User: The starting design is an antibody Fv aimed at the chaperone NapD from Lysobacter.

Target: MTAVAANAELHIASFVVQHRPEAALAMTAKIRESGDMELARAGEFRSIVLCECENQYAILDRIDALRAVPGVLNVALVYHHAEPREALKSPMPVAPALDANDHGVAP

Starting design: VH: QVHLEESGGGLVKPGGSLRLSCVASGFTYPGGGMSWIRQAPGKGLEWLSYIQLIFGIISNADSMKGRFTISRDNARSSLYLQVHSLRVEDTAVYYCARRTFKTPDGPSIRYHWGQGTLVTVSS VL: QSALTQPPSASGTPGQRVTISCSGSSSNVGIVLVHWYQQLPGTAPKLLIYSYNKRPSGVPDRFSGSRSGTSASLAISGLRSEDEADYYCAAEGYKDSPMVFGTGTKVTVL

Backbone model:
Amino acid sequence: MTAVAANAELHIASFVVQHRPEAALAMTAKIRESGDMELARAGEFRSIVLCECENQYAILDRIDALRAVPGVLNVALVYHHAEPREALKSPMPVAPALDANDHGVAP
Amino acid sequence: QVHLEESGGGLVKPGGSLRLSCVASGFTYPGGGMSWIRQAPGKGLEWLSYIQLIFGIISNADSMKGRFTISRDNARSSLYLQVHSLRVEDTAVYYCARRTFKTPDGPSIRYHWGQGTLVTVSS
Amino acid sequence: QSALTQPPSASGTPGQRVTISCSGSSSNVGIVLVHWYQQLPGTAPKLLIYSYNKRPSGVPDRFSGSRSGTSASLAISGLRSEDEADYYCAAEGYKDSPMVFGTGTKVTVL
């Protein structure tokens, strides 16, 4: 890592993943192996994936990795927040005002 | 260092209710989630409930559905478990655990655990 | 939720190698990540091995993990008296169950 980039910011993102039902297993395995993604909501055709990465390029790499899973049809970045690491001494951030089971927004 | 401290345990009669609390400090990463996990005396570990801290997405074990309600207060770095209709079989040490997305060792999902709070359900 | 099966106990003398198996009836091990926790008496579980075979900082290299087909294993080489504890495997569940724990193994140092 470059010392400045890796220590400067924390990137939090969510993806809406559209997929065939048979892709769910391979998609879930990819998410768990990454170490920085979480399957937040597993649907039959649409799932919500969360990502906590060191920079925006890592987010793009994770999107590309999910798109490469056979049966994944689309991966849309629907939330992205970058936070200085010094702010991690503050209380936990508050998410946008969405209901607990709906992190999808347009497209 | 992540530090977690549970409280709210104690002696309660069958059919009663308790509210367990967990206060978290020392976070290096704001994302991820928290779980409640329990361990009955002389028994193994049982996952109960999980809440993702930023988005509030909740998962509950099937066996505990309808009796447990997980919630959080991010401004106070606190996690709660409301437990209803307690049974003798619910006697256990209740742990809160913090699941993080990333560590200095590389990409990994980790659980940091509190010391636990004892709930005893007895007549 | 299903439990992962572990032997209830294992034992050895100081310096020996002890292994602990972890298997599921539905074979969850083949498609999920398996972790290992050490629980010393009267304490909370501590992460020992993650993602089958990776060791967090601060865990001695005498602890190792492996995967063979649908089973996972924990090995303790150079057994020491401080290794006497309960050991649990855990799998990150598919879909709605973030974690499934094994039945636990008590390791005794003779």

How does it sit?

Expert: All structures and binding effects here are computed, and none has been tested experimentally. Numbering is sequential along each chain. Binder residues are marked heavy or light, and all others are the target's.

Heavy Q52, I54, F55 and I57, in CDR-H2, cover a strand surface that includes target I12, A40, L50 and Y79. Heavy P30 meets L88 and M92, while heavy Y50 and R99 engage the acidic E38. Light Y94 lies along a target helix, whose R32 forms a salt bridge with light E92.

User: Is it bad news for binding to change heavy I to P at position 54, R to T at 99 and K to R at 102?

Expert: Yes, very bad news in the prediction. Heavy I54 had a backbone hydrogen bond to A95, and heavy R99 and K102 had salt bridges to target E38 and E54. Proline lacks a backbone NH and threonine has no charge, so either could hurt, but the variant has no reliable pose to inspect.

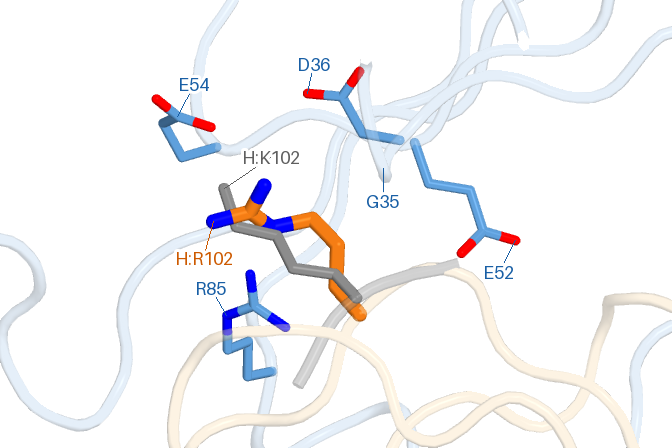
Heavy K to R at 102 near D36, E52 and E54, with the old side chain gray, the new orange and target residues blue. Here and below, any dashes link polar atoms that lie close in one sampled model; a bond that most other predictions lack is treated as absent in the text.

User: What is the net effect of heavy Y to V at position 29, F to L at 55 and P to R at 107?

Expert: Essentially none is predicted, so the starting design stays. Heavy L55 keeps L50 but gives up S14, Y79 and A95, while the other mutated positions were only grazing the target. Light E92 loses its salt bridge, and new contacts from heavy P30 and light I31 may compensate.

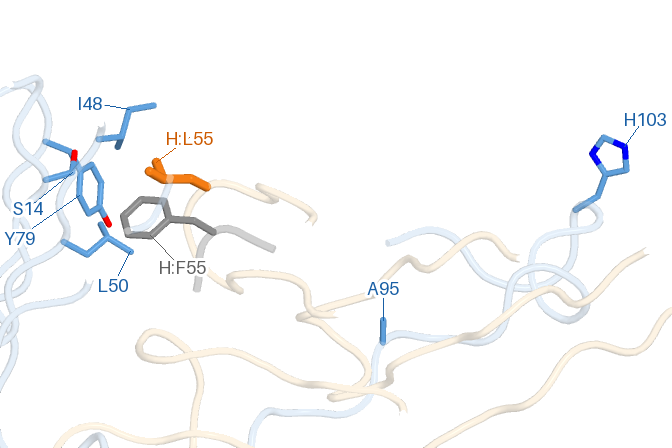
Heavy F to L at 55, with target S14, L50, Y79 and A95.

User: Would you expect heavy Q to G at position 52, I to V at 54 and G to W at 56 to loosen the hold?

Expert: Yes, the modelled hold loosens greatly, and the binder's placement becomes uncertain. The mutations trim side chains that touched L50 and I12, and put a bulky ring where glycine had no stable contact. Any of them might unsettle the loop.

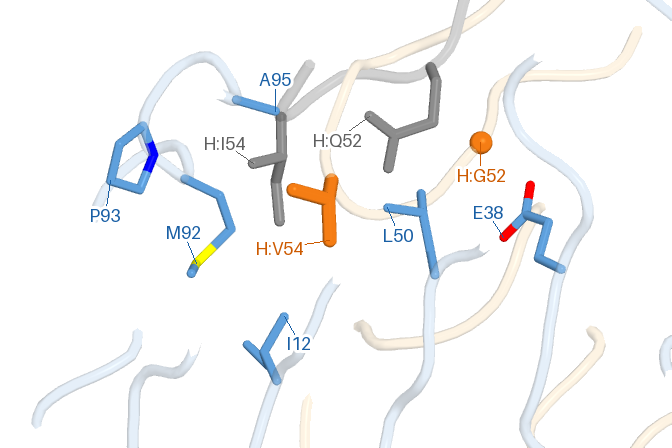
Heavy Q to G at 52 and I to V at 54, with target I12, E38 and L50.

User: Consider heavy I to F at position 57. Does it raise, lower or preserve binding?

Expert: It raises predicted binding, making this the best design so far. Isoleucine reached only A40, whereas phenylalanine also meets R41, I48 and L50. The ring probably buries more of this largely hydrophobic patch, outweighing the loss of heavy I54's backbone bond to A95.

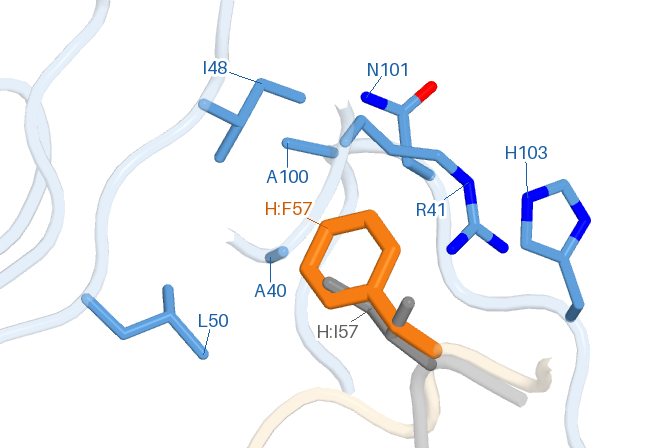
Heavy I to F at 57, with target A40, R41, I48 and L50.

User: Is adding heavy Y to R at position 29 bad news?

Expert: No, it is predicted to be good news, and the mutation is kept. Tyrosine lay against I12 and L88. In a shifted pose, arginine touches L10, forms a salt bridge with E52 and hydrogen-bonds to that residue's backbone. Heavy I54 also regains its bond to A95. These gains appear to outweigh repulsion from nearby target R85.

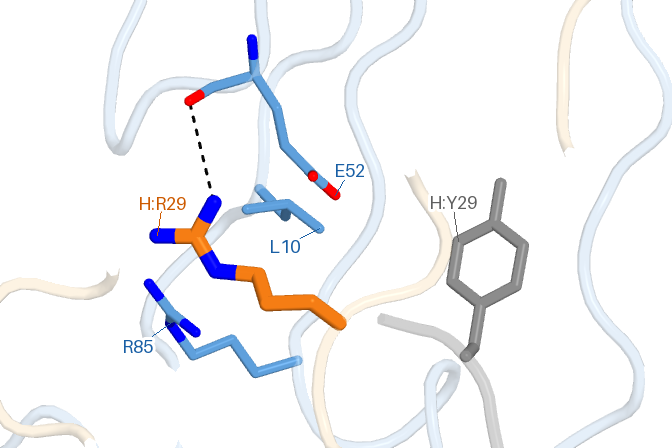
Heavy Y to R at 29, with the old binder laid onto the new pose beside target L10, E52 and R85.

User: What is the net effect of giving the best design so far heavy P to I at position 30?

Expert: A net loss in computed binding, so proline stays. It touched L10, E52, L88 and M92. With isoleucine the pose moves, and the residue meets L10 and I12 and bonds to E52 through its backbone. That apparently fails to repay losing L88 and M92 in this setting.

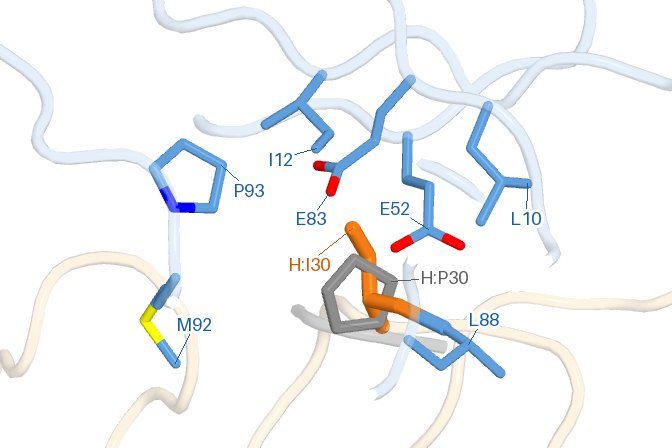
Heavy P to I at 30, with target L10, I12, E52, L88 and M92.

User: Would heavy F to M at position 55 loosen the hold?

Expert: Yes, the predicted hold loosens. The ring spanned I12, S14, L50, Y79 and A95, while methionine finds I48, L50 and L98 in an altered pose. Heavy F57 loses L50 and heavy I54 its bond to A95, suggesting that the ring helps seat this version of the loop.

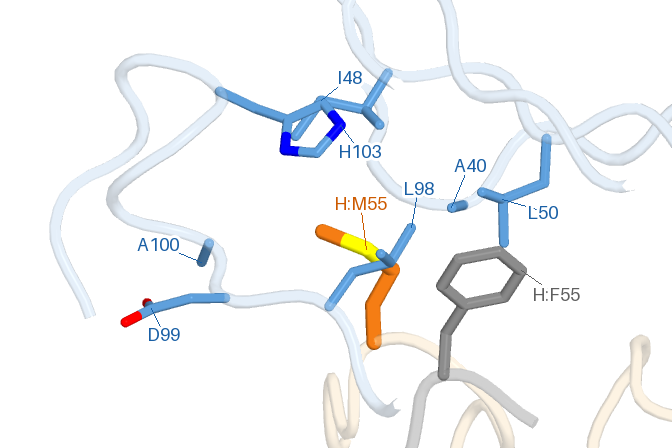
Heavy F to M at 55, with target I48, L50 and L98.

User: Consider heavy F to I at position 55. Does binding rise, fall or hold steady?

Expert: It falls sharply in the prediction, and no dependable pose emerges. Isoleucine is hydrophobic too, but its short, branched shape may be unable to replace the ring's reach from I12 to Y79.

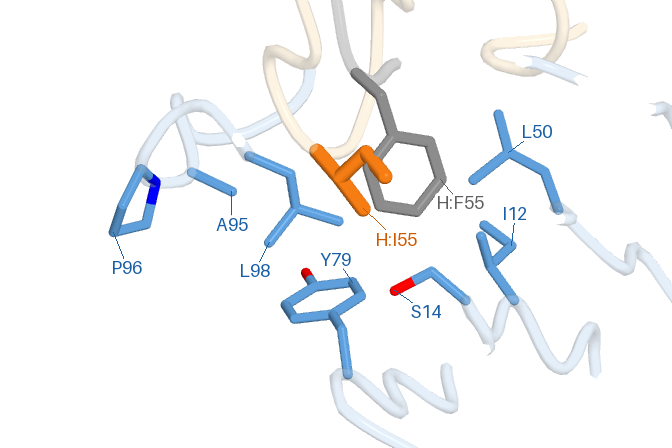
Heavy F to I at 55, with target I12, S14, L50 and Y79.

User: What is the net effect of heavy P to I at position 30, heavy Q to T at 52 and light K to L at 95?

Expert: A predicted net loss, so none is kept. Heavy I30 meets L10, I12, L88 and P93, and heavy T52 touches E38 where glutamine touched L50. Light 95 has no lasting contact either way. The pose shifts, separating heavy F55 from I12 and breaking heavy I54's bond to A95, but no single mutation can be blamed.

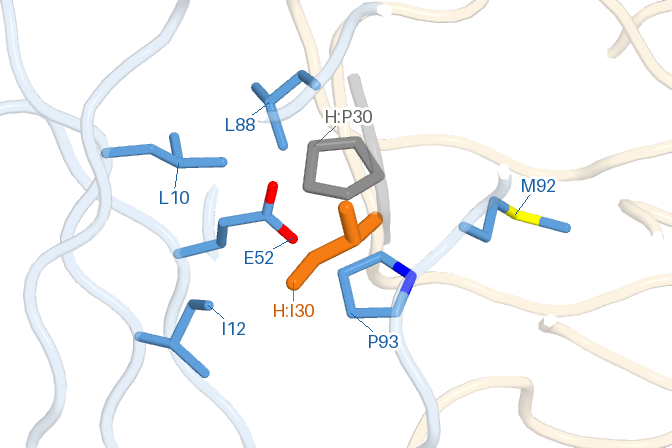
Heavy P to I at 30, with target L10, I12, L88 and P93.

User: Is it bad news to combine heavy P to I at position 30, Q to T at 52 and F to M at 55?

Expert: No, it is good news for modelled binding, and all three carry forward. Heavy I30 again meets L10, I12, L88 and P93, heavy T52 touches both E38 and L50, and heavy M55 trades the ring's contacts for L98. In the new pose, heavy R29 adds a salt bridge to D36 and heavy G32 a backbone hydrogen bond to E38. Two of these mutations hurt alone, so the benefit seems to depend on the loops resettling together.

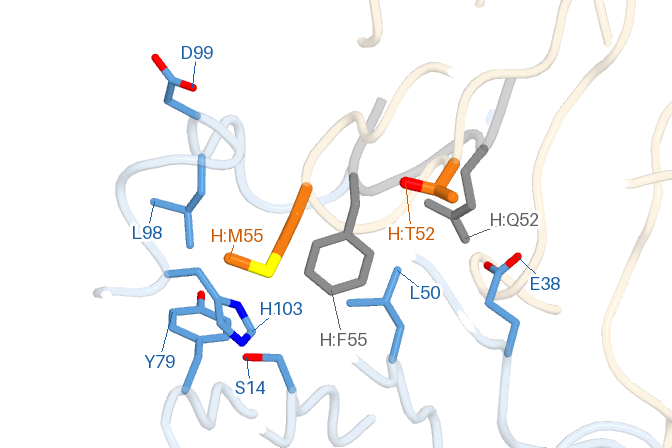
Heavy F to M at 55 and Q to T at 52, with target E38, L50, Y79 and L98.

User: What is the net effect of heavy G to D at position 26, I to L at 30 and F to Y at 101?

Expert: A large predicted loss, without a trustworthy pose. Heavy G26 only brushed P91, but heavy I30 sat in a hydrophobic cluster and heavy F101 covered G35, D36, M37, E38 and E52. Changed branching or an added hydroxyl might fit poorly there, or the loop may need glycine's flexibility.

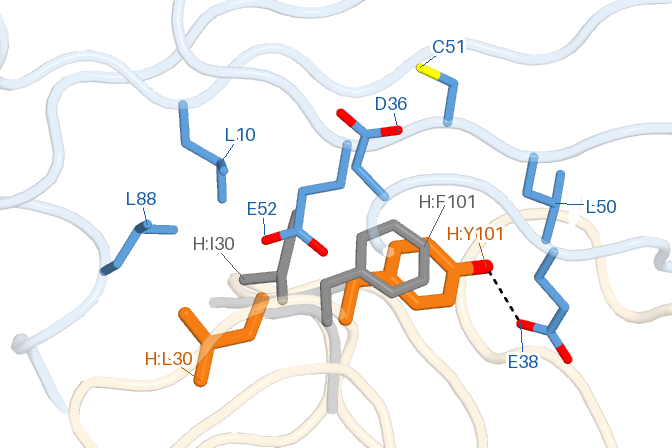
Heavy F to Y at 101 and I to L at 30, with target L10, D36, E38 and E52.

User: Would you expect the reversal, heavy R to Y at position 29, to loosen the hold?

Expert: Yes, it is expected to loosen severely, and the variant cannot be placed with confidence. Tyrosine cannot replace the salt bridges to D36 and E52. Earlier designs accommodated it, so the present arrangement seems more dependent on arginine.

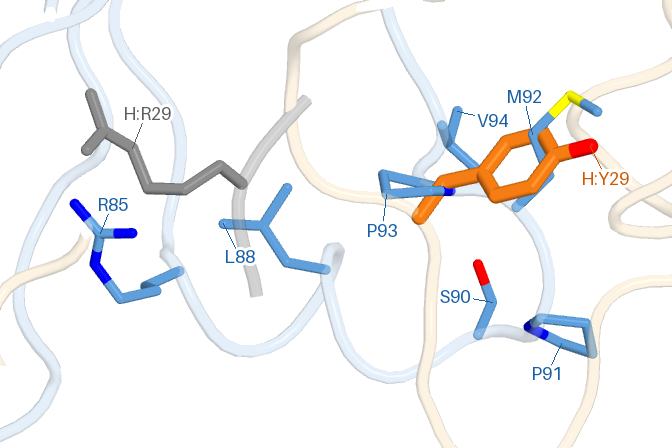
Heavy R to Y at 29, with the variant laid onto the earlier pose beside target R85, L88 and M92.

User: Consider light K to L at position 95 alone. Does it raise, lower or preserve binding?

Expert: It lowers computed binding greatly. Both side chains merely skim A42, so the local contacts do not explain it. The pose moves, however, costing heavy R29 its bridge to D36, heavy Y50 its bond to E38 and heavy T52 its contact with L50.

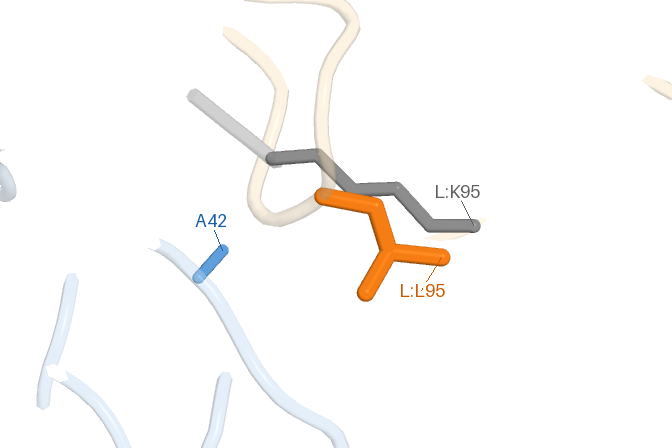
Light K to L at 95, with target A42.

User: Is heavy M to I at position 34 bad news?

Expert: No, the prediction is good news, and this becomes the best design so far. Both residues touch M92, and the gains appear elsewhere: heavy F27 meets P93, and heavy I30 and L53 meet target V94. The stiffer isoleucine may shape the binder to fit this target loop.

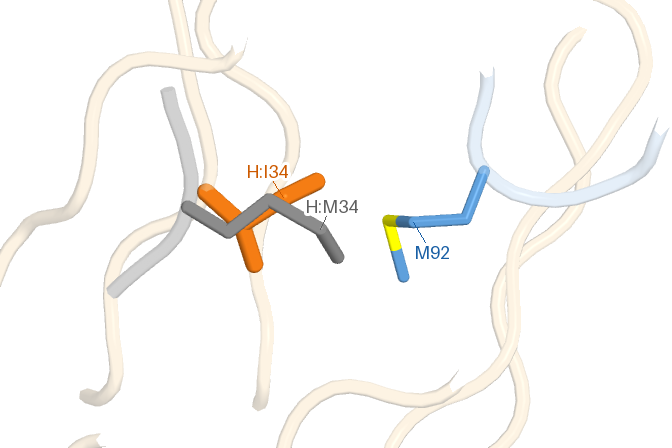
Heavy M to I at 34, with target M92.

User: What is the net effect of heavy G to R at position 32, heavy S to G at 59 and light G to Y at 93?

Expert: A steep loss in predicted binding, with the pose unresolved. Heavy S59 hardly reached R41, but heavy G32 and light G93 made backbone hydrogen bonds to target E38 and R32, respectively. Large side chains could obstruct such close approaches.

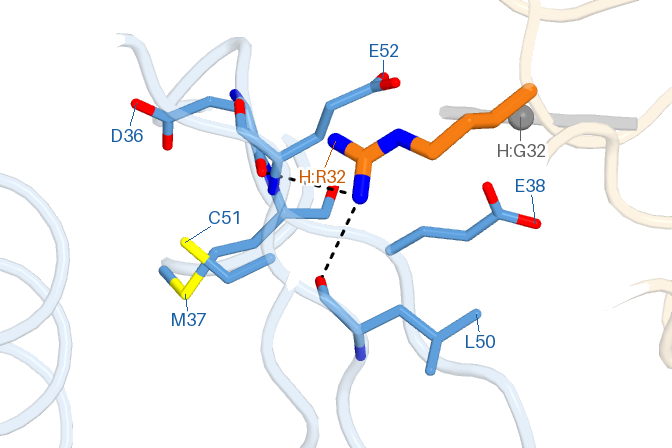
Heavy G to R at 32, with target D36, E38 and E52.

User: Would the reversal of heavy F to I at position 57 loosen the hold?

Expert: Yes, the modelled hold is far weaker. Isoleucine keeps A40 but loses R41, I48 and L50. The pose also shifts, pulling heavy A24 off M92 and heavy F27 off P93. The ring seems to anchor more than its own patch.

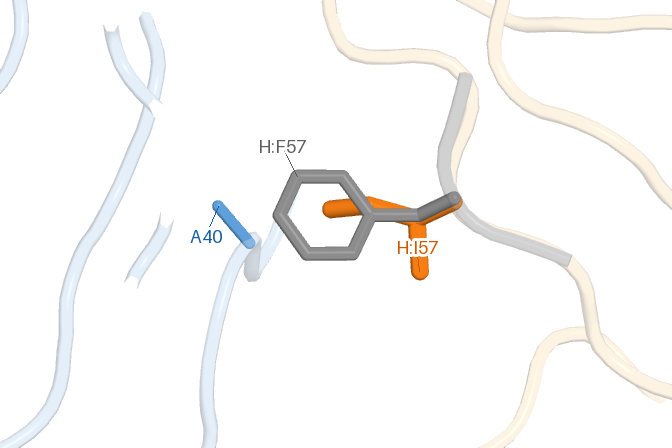
Heavy F to I at 57, with the old binder laid onto the new pose beside target A40.

User: Consider light Y to N at position 94. Does binding rise, fall or stay the same?

Expert: Predicted binding falls a long way, so tyrosine stays. It rested on A24 and T28, whereas asparagine touches L25 and T28. A small polar side chain probably covers the helix less well, and here too heavy A24 loses M92 and heavy F27 loses P93.

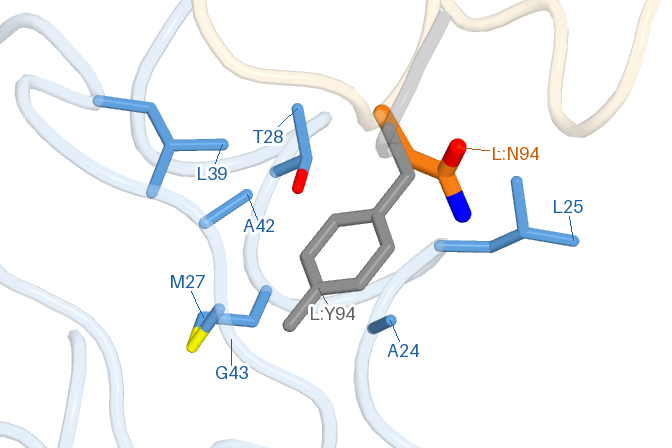
Light Y to N at 94, with target A24, L25 and T28.

User: Which design is best overall, and what does this target want?

Expert: The best carries heavy R29, I30, I34, T52, M55 and F57, with the light chain unchanged. It is predicted to bind far better than the start, through a confidently modelled interface.

Final design: VH: QVHLEESGGGLVKPGGSLRLSCVASGFTRIGGGISWIRQAPGKGLEWLSYITLIMGFISNADSMKGRFTISRDNARSSLYLQVHSLRVEDTAVYYCARRTFKTPDGPSIRYHWGQGTLVTVSS VL: QSALTQPPSASGTPGQRVTISCSGSSSNVGIVLVHWYQQLPGTAPKLLIYSYNKRPSGVPDRFSGSRSGTSASLAISGLRSEDEADYYCAAEGYKDSPMVFGTGTKVTVL

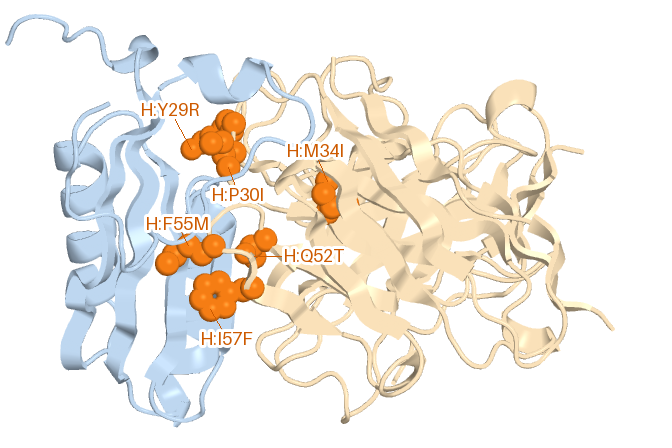
The final complex, with the target pale blue, the binder pale orange and side chains that differ from the start as orange spheres.

The predictions favor an aromatic ring at heavy 57 over A40, R41, I48 and L50, and arginine at heavy 29 beside the acidic D36 and E52. They favor isoleucine at heavy 34 against M92. Heavy I30, T52 and M55 are favored as a set, finally touching L10 and the P93 loop, L50 and Y79, respectively. Without those partners, phenylalanine does better at heavy 55.

They also favor keeping aromatic light Y94 on the helix, and light K95 despite its scant contact. Heavy R99 and F101 around target E38, and the glycines at heavy 32 and light 93, look worth preserving, though they change only in combined variants. The changes to avoid are shrinking the rings at heavy 57 and light 94, removing the charge at heavy 29, placing isoleucine at heavy 55 and, less certainly, crowding places where the binder's backbone bonds to the target.